Researcher: The target is a DUF5678 domain-containing protein from a Chloroflexota bacterium: MAPIISKEEAEELLAPFGGLEAALEGLRAVEANRQYLEAHREELEQQYADEWIGMLNQRVVAHGTDPEQVRQAVVDAGGDPHSVFLEHLTTDEQVWLL

The starting binder is a nanobody, numbered sequentially along its chain: QVQLQESGGGLVQAGGSLRLSCAASGSIFSINLMGWYRQAPGKEREFVAGIRSRRNIYYADSVKGRFTISRDNAKNTVYLQMNSLKPEDTAVYYCAVSYFTVVGEEPYDEGAYSYWGQGTQVTVSS

Modelled complex:
Amino acid sequence: MAPIISKEEAEELLAPFGGLEAALEGLRAVEANRQYLEAHREELEQQYADEWIGMLNQRVVAHGTDPEQVRQAVVDAGGDPHSVFLEHLTTDEQVWLL
Amino acid sequence: QVQLQESGGGLVQAGGSLRLSCAASGSIFSINLMGWYRQAPGKEREFVAGIRSRRNIYYADSVKGRFTISRDNAKNTVYLQMNSLKPEDTAVYYCAVSYFTVVGEEPYDEGAYSYWGQGTQVTVSS
């Protein structure tokens, strides 16, 4: 059973994210990017094989080999520094070995 | 810090050839975008060629068919083979690299490149 916190405690916990509504909006943005990625995964893997992609508003806005530079490019494009969407894409030829 | 070292410049007669090299050091990551620019005395620096992979190669119109860009990923090195050189090719040639691409930026946009070499002089005499 999770404890209930006060409104003031919740606001302090969420202040770095801009409050509860901003935090929820960030979570929705992450989920929208994830759903777009999964719907287009094969195409994106062919286009950006073996690279990191950074997404904003259901679009790839940056890609490259250095994930920190890709992350920063998303922030520079207007992304929220607290919830940057990054994904490393691989080719089908890099099948996981057990 | 990433460091770029150009080599291969020099003096050559018109119609001759040179091969420029640029080696990058200081990062464990593969270079995403590599390019060559040049600047003649009293002129603005201009794009010459850029490469992301063997299929993503870009040339300025003034060098198409005469220059060939290539890369060796194992050595983090970009090359510019310059054939049929003309006096108007005389310039300081700079290599440039980036470890990422902003979607919508083109290889002929200087802002696409994060690191620049010191330059190597190419002089083509008539």

Modeller: Every structure and effect here is a computed prediction, with no experimental confirmation.

Researcher: Does pairing Asn32→Gly in the binder's CDR1 with Tyr99→Arg in its CDR3 raise, lower or preserve binding?

Modeller: It lowers predicted binding sharply. In the starting design, our baseline, Asn32 hydrogen-bonds to target Glu51, and Tyr99 makes a backbone-to-backbone hydrogen bond with target Thr65. The variant has no reliable placement on the target. Glycine removes a hydrogen-bonding side chain and arginine replaces a ring with a flexible, charged chain, so either could be responsible.

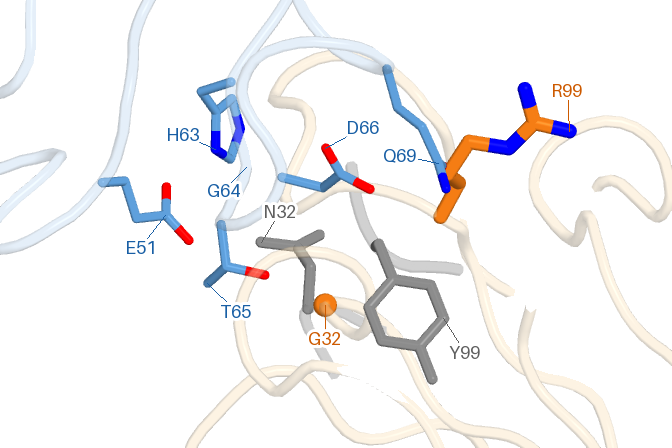
Tyr99→Arg and Asn32→Gly, laid onto the baseline pose near Glu51 and Thr65, with old side chains gray, new ones orange and target residues blue. Only one of the repeated predictions is pictured each time, with dashes for its possible hydrogen bonds; the description keeps to bonds found in a majority of the models.

Researcher: Rate Tyr99→Glu with Val103→Trp, both in CDR3: helps, hurts or neutral?

Modeller: It hurts badly in the prediction. Binder Val103 rests against Val60 and Val61 on a target strand and pairs its backbone with Val61. Tryptophan might be too bulky there, but no convincing complex emerges, and its effect can't be separated from the glutamate's.

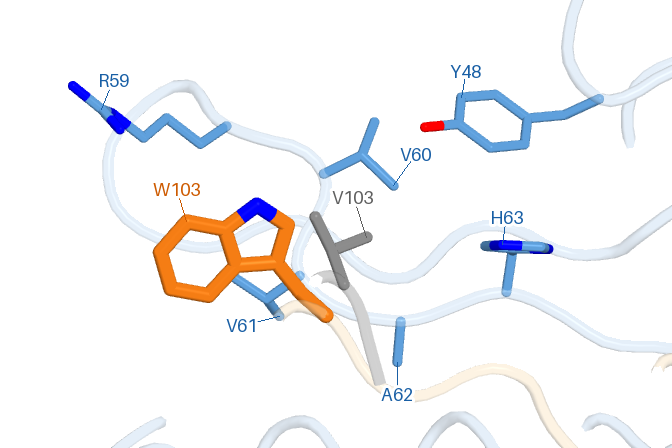
Val103→Trp, laid onto the baseline pose beside target Val60 and Val61.

Researcher: Gain, loss or no change from Tyr99→Leu with Thr101→Tyr?

Modeller: A large predicted loss. Binder Thr101, also in CDR3, lies against target His63 and hydrogen-bonds to it backbone to backbone. Threonine's branched side chain suits an extended, strand-like conformation, which tyrosine might disturb. The variant's pose is too uncertain to tell which mutation matters.

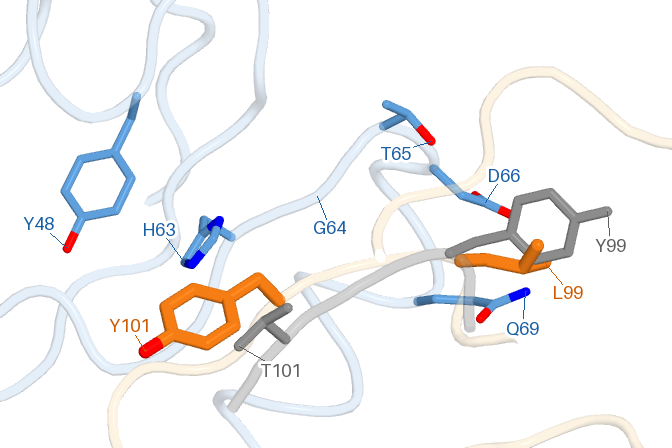
Thr101→Tyr and Tyr99→Leu, laid onto the baseline pose near target His63 and Thr65.

Researcher: Is Phe29→His in CDR1, together with Tyr99→Leu, likely to be harmful?

Modeller: Yes, it is predicted to be very harmful. Binder Phe29 covers target Thr65, Asp66 and Pro67, where a loop runs into a helix. Histidine offers that surface a smaller, more polar ring. With position 99 also changed and no dependable pose, though, I can't blame it specifically.

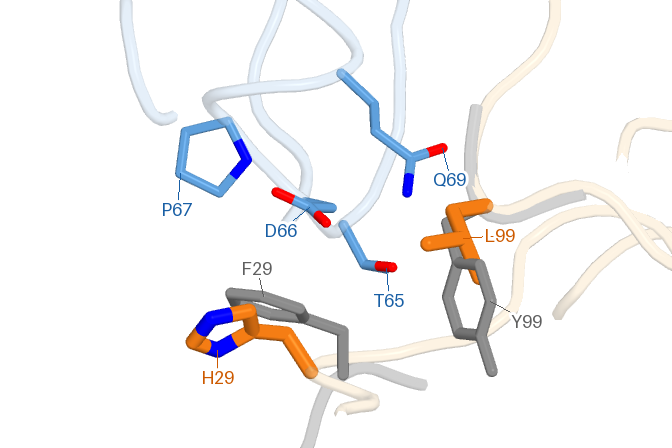
Phe29→His and Tyr99→Leu, laid onto the baseline pose near target Thr65, Asp66 and Pro67.

Researcher: Is Tyr99→Glu alone better, worse or the same as the baseline?

Modeller: Far worse, as modelled, and the binder finds no settled position. So this mutation is damaging even without the tryptophan at 103. Glutamate could make the same backbone bond to target Thr65, which suggests that the tyrosine side chain matters, perhaps by holding the loop in shape.

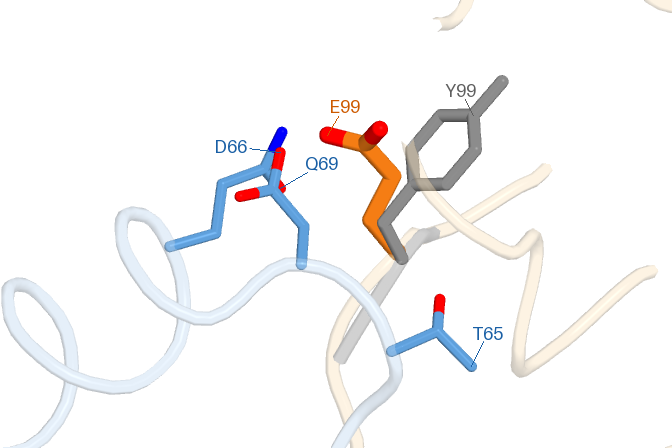
Tyr99→Glu, laid onto the baseline pose near target Thr65, Asp66 and Gln69.

Researcher: In your view, is Asn32→His with Thr101→Tyr a gain or a loss?

Modeller: Seemingly a loss, with predicted binding plainly weaker. The original binder residues contact target Glu51 and His63 respectively, but the variant's placement is too doubtful to show what replaces those contacts. Histidine can donate a hydrogen bond as asparagine does, while tyrosine is much larger than threonine. This pair doesn't separate their effects.

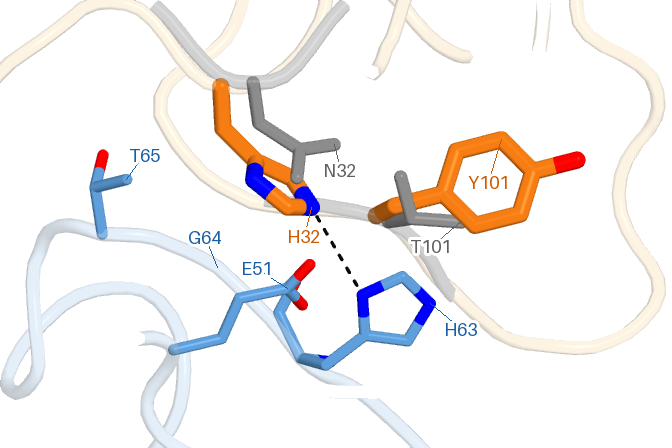
Asn32→His and Thr101→Tyr near target Glu51 and His63.

Researcher: What do Phe29→Asn and Ser30→Asn in CDR1 do to binding?

Modeller: They lower it greatly in the prediction, leaving no trustworthy pose. In the baseline, the backbone of binder Ser30 hydrogen-bonds to target Thr65, next to the patch under Phe29. Trading a broad nonpolar ring for a small amide is a plausible cause, although the change at 30 may contribute.

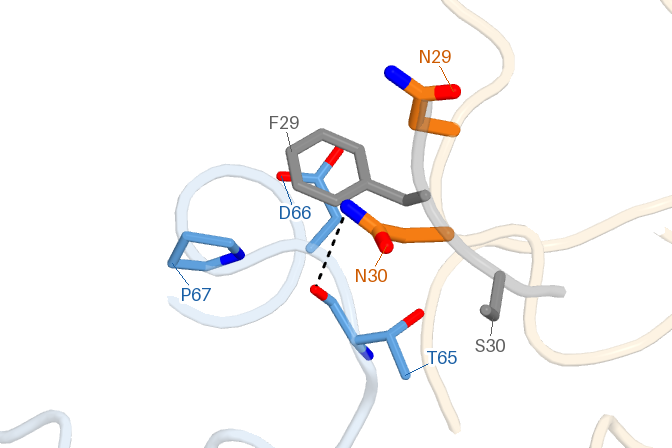
Ser30→Asn and Phe29→Asn near target Thr65, Asp66 and Pro67.

Researcher: How would you rate Tyr115→Asn, near the end of CDR3?

Modeller: It hurts predicted binding. Binder Tyr115 only grazes Gln69 on the target helix, yet with asparagine the complex becomes uncertain. So light a contact doesn't explain the result; the ring may help support CDR3 itself.

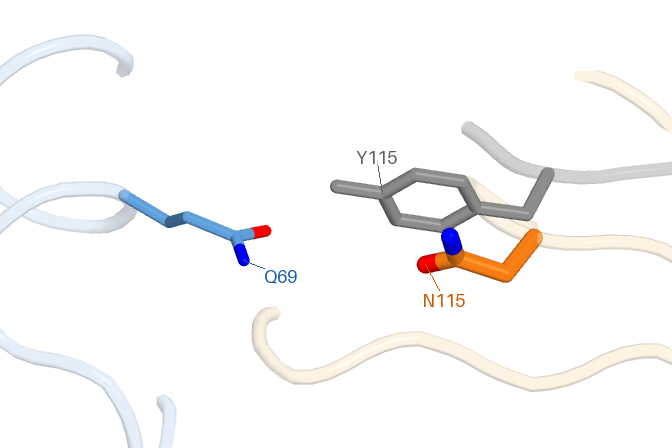
Tyr115→Asn near target Gln69.

Researcher: Gain, loss or no change from Arg54→His in CDR2?

Modeller: A large predicted gain, and this variant becomes the baseline. Binder Arg54 has no consistent contact with the target, whereas histidine brushes target Gln47 and Ala49. Elsewhere, binder Tyr99 gains a backbone-to-backbone hydrogen bond with target Asp66. Histidine's own contacts seem too faint to account for the gain. Possibly a compact ring lets the whole binder seat better than a long, mobile arginine does.

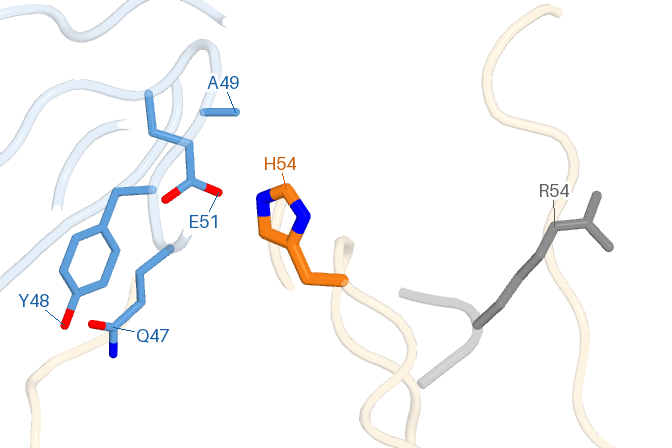
Arg54→His near target Gln47 and Ala49, with the earlier binder laid onto the new pose.

Researcher: With His54 in place, is Phe29→Leu likely to be harmful?

Modeller: Yes, severely so in the prediction. Phenylalanine's packing against target Thr65, Asp66 and Pro67 gives way to a binder with no clear position. Leucine is also nonpolar, so I infer that hydrophobicity isn't enough. Flat aromatic rings often sit well against proline and peptide backbone, and leucine lacks that shape.

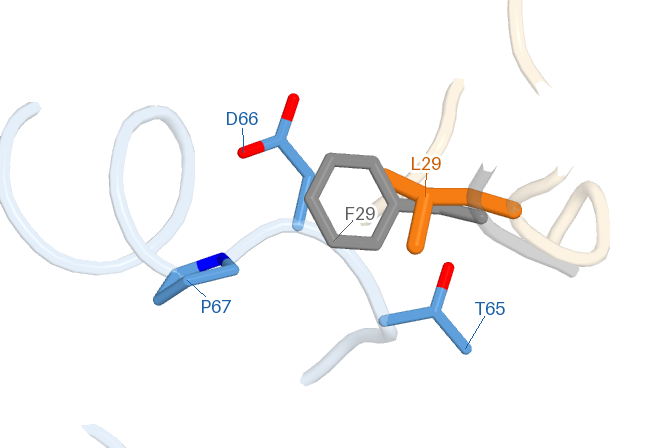
Phe29→Leu near target Thr65, Asp66 and Pro67.

Researcher: Is Tyr99→Gln better, worse or the same as the baseline?

Modeller: Predicted to be much worse. Binder Tyr99 now pairs its backbone with target Thr65 and Asp66, and the glutamine variant can't be placed reliably. Glutamine resembles glutamate without the charge, so repulsion from Asp66 is unlikely to be the whole explanation for the earlier loss.

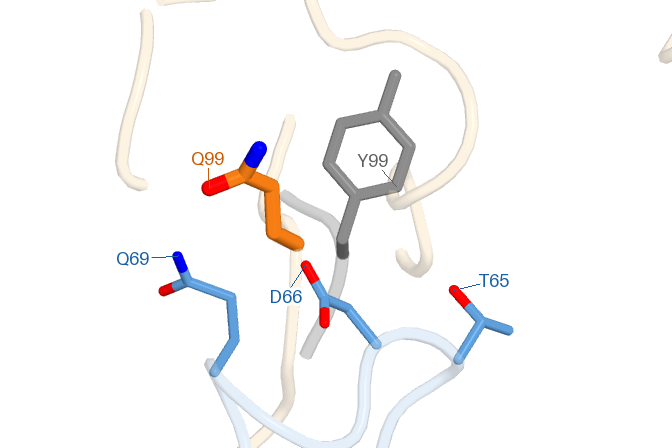
Tyr99→Gln near target Thr65, Asp66 and Gln69.

Researcher: Does Ser30→Arg look like a gain or a loss?

Modeller: Seemingly a gain: predicted binding improves, and Arg30 joins His54 in the baseline. Serine offers only its backbone bond to target Thr65. Arginine keeps that, lies against Thr65, and reaches target Asp50 to form a salt bridge and a hydrogen bond to its backbone. Binder His54 also gains a hydrogen bond to target Glu51. A long, positive side chain appears well matched to this acidic spot.

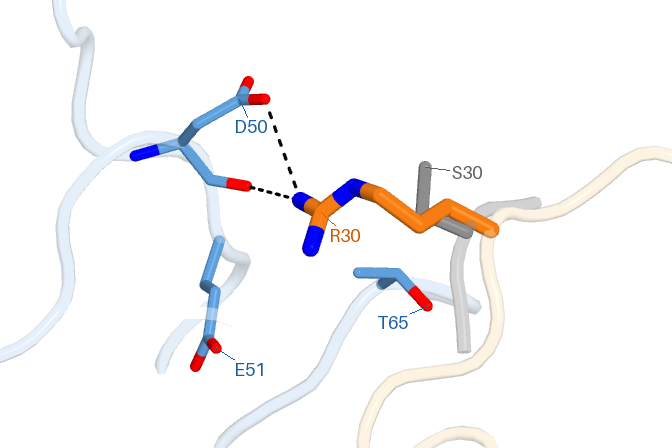
Ser30→Arg near target Asp50, Glu51 and Thr65.

Researcher: Does Tyr99→Lys raise, lower or preserve binding?

Modeller: It lowers the computed binding steeply. In this baseline, binder Tyr99 presses against target Asp66 as well as making its backbone bonds. Lysine could in principle pair with that aspartate, but no credible pose results. An opposite charge apparently can't substitute for the ring.

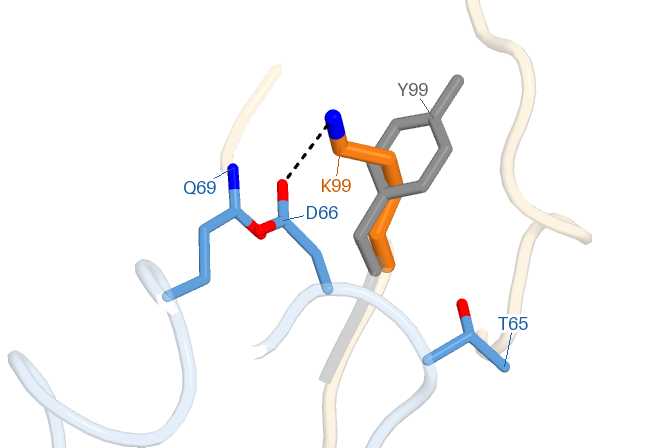
Tyr99→Lys near target Thr65, Asp66 and Gln69.

Researcher: Rate Phe29→Val: helps, hurts or neutral?

Modeller: It is predicted to hurt a great deal. Where phenylalanine spans target Thr65, Asp66 and Pro67, valine only skims Thr65. Binder His54 also loses its hydrogen bond to target Glu51, and binder Tyr99 its backbone bond to Asp66. That suggests the ring at 29 helps position all three CDRs against the target.

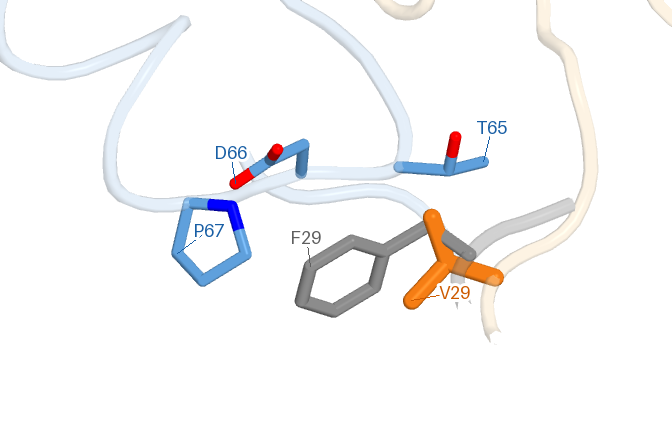
Phe29→Val near target Thr65, Asp66 and Pro67.

Researcher: Gain, loss or no change from Tyr99→Ile?

Modeller: A heavy predicted loss. The tyrosine's contacts with target Thr65 and Asp66 give way to an unresolved pose. Isoleucine is nonpolar and favors extended backbones, but those properties don't seem to replace what tyrosine provides.

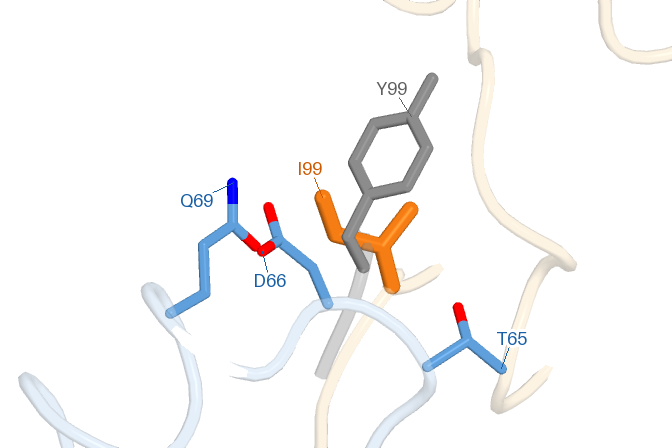
Tyr99→Ile near target Thr65, Asp66 and Gln69.

Researcher: Is Ser53→Thr in CDR2 likely to be harmful?

Modeller: No, it is predicted to be about neutral, and the baseline keeps serine. Binder Ser53 hydrogen-bonds to target Glu51, while threonine makes no lasting contact, and neighboring His54 loses its bond to Glu51 too. These CDR2 bonds therefore look dispensable, perhaps because they are exposed and water can replace them.

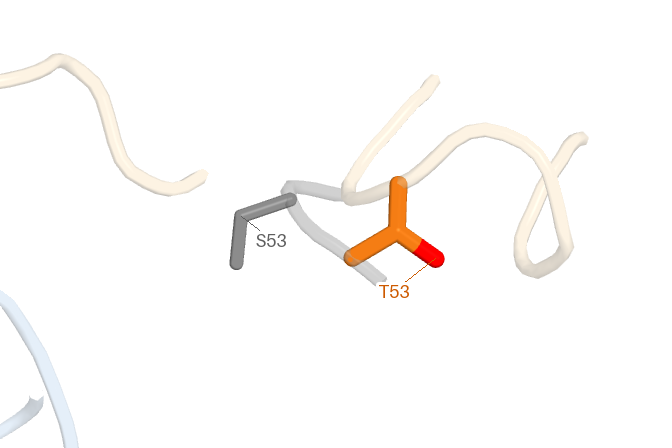
Ser53→Thr, with the earlier binder laid onto the new pose and no target residue close enough to be drawn.

Researcher: How does Tyr99→Leu on its own compare with the baseline?

Modeller: Far worse in the prediction. Leucine keeps the backbone bond to target Thr65 and nestles against target Asp66 and Gln69, but the backbone bond to Asp66 disappears, as does binder His54's bond to target Glu51. It seems to fill some of the space without holding the backbone as tyrosine does. This mutation could also account for the losses in the earlier pairs containing it, so those say little about their other mutations.

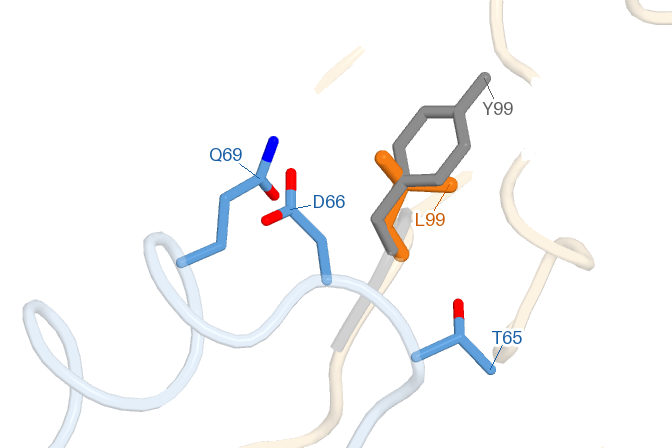
Tyr99→Leu near target Thr65, Asp66 and Gln69.

Researcher: Is Phe29→Tyr with Asn32→His a gain or a loss, in your view?

Modeller: Seemingly a gain, with predicted binding plainly better, so both mutations enter the baseline. Binder Tyr29 covers target Thr65, Asp66 and Pro67 just as phenylalanine does. Binder His32 keeps asparagine's hydrogen bond to target Glu51 and broadens its packing from Gly64 alone to His63, Gly64 and Thr65. The pair comes out ahead even though binder Tyr115 loses a hydrogen bond it makes to target Gln69 in the previous baseline.

The wider packing is a plausible reason, but neither mutation appears alone, so neither can take the credit. Histidine's acceptance here does cast suspicion on Thr101→Tyr in their earlier pairing, although the rest of the binder differs.

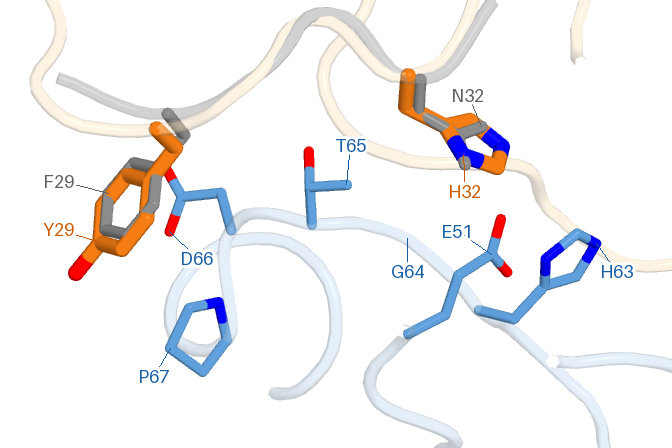
Asn32→His and Phe29→Tyr near target Glu51 and the stretch from His63 to Pro67.

Researcher: Does Ile31→Gln in CDR1, with Tyr99→Asn, raise, lower or preserve binding?

Modeller: It lowers predicted binding markedly. Binder residue 31 has only glancing contact with target Thr65, whether isoleucine or glutamine. Asn99 still hydrogen-bonds to Thr65 and sits against target Asp66, but loses the backbone pairing with Asp66, as leucine does. That points toward position 99, without clearing the glutamine.

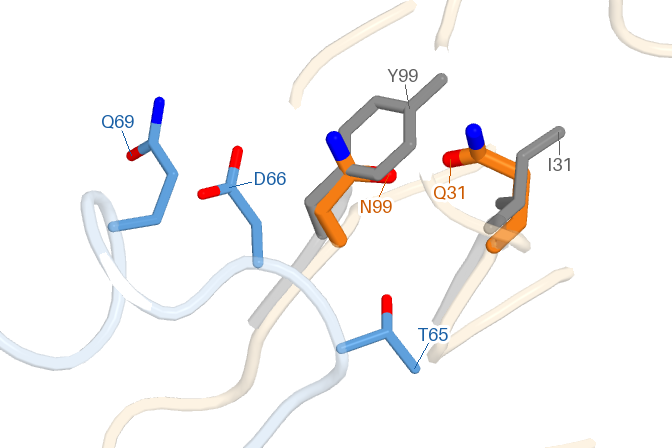
Tyr99→Asn and Ile31→Gln near target Thr65, Asp66 and Gln69.

Researcher: Which design is best overall?

Modeller: The one carrying Phe29→Tyr, Ser30→Arg, Asn32→His and Arg54→His. Its interface is modelled with confidence, and its predicted binding is far better than the starting design's.

Its sequence is: QVQLQESGGGLVQAGGSLRLSCAASGSIYRIHLMGWYRQAPGKEREFVAGIRSHRNIYYADSVKGRFTISRDNAKNTVYLQMNSLKPEDTAVYYCAVSYFTVVGEEPYDEGAYSYWGQGTQVTVSS

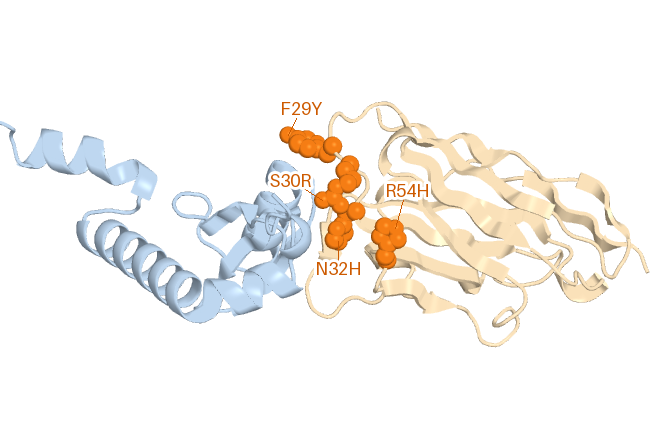
The whole final complex, with the target pale blue, the binder pale orange and side chains that differ from the start as orange spheres.

Researcher: What does this target want from a binder?

Modeller: The predictions favor a CDR3 that runs along the target's strand and adjoining loop, pairing backbone with backbone: binder Val103 with target Val61, Thr101 with His63, and Tyr99 with Thr65 and Asp66. Binder Phe100 adds packing against Gln69 and Ala73 on the helix, though it is never varied. Position 99 appears to need its tyrosine, since charged, amide and aliphatic replacements all fare badly; other aromatics are untested.

In CDR1, they favor phenylalanine or tyrosine at 29, over target Thr65 to Pro67, and arginine at 30, reaching target Asp50. The best design also has histidine at 32, combining a hydrogen bond to target Glu51 with packing. In CDR2, histidine is strongly preferred to arginine at 54, for reasons its direct contacts leave unclear, while 53 accepts serine or threonine.

The predictions argue against aliphatic residues at 29, replacing Tyr99, or shrinking Tyr115 to asparagine. Large aromatics at 101 and 103 have no support, but appear only alongside other mutations. Overall, the favored approach is to preserve the aromatic anchors and backbone pairing, and to seek gains at the positions around them.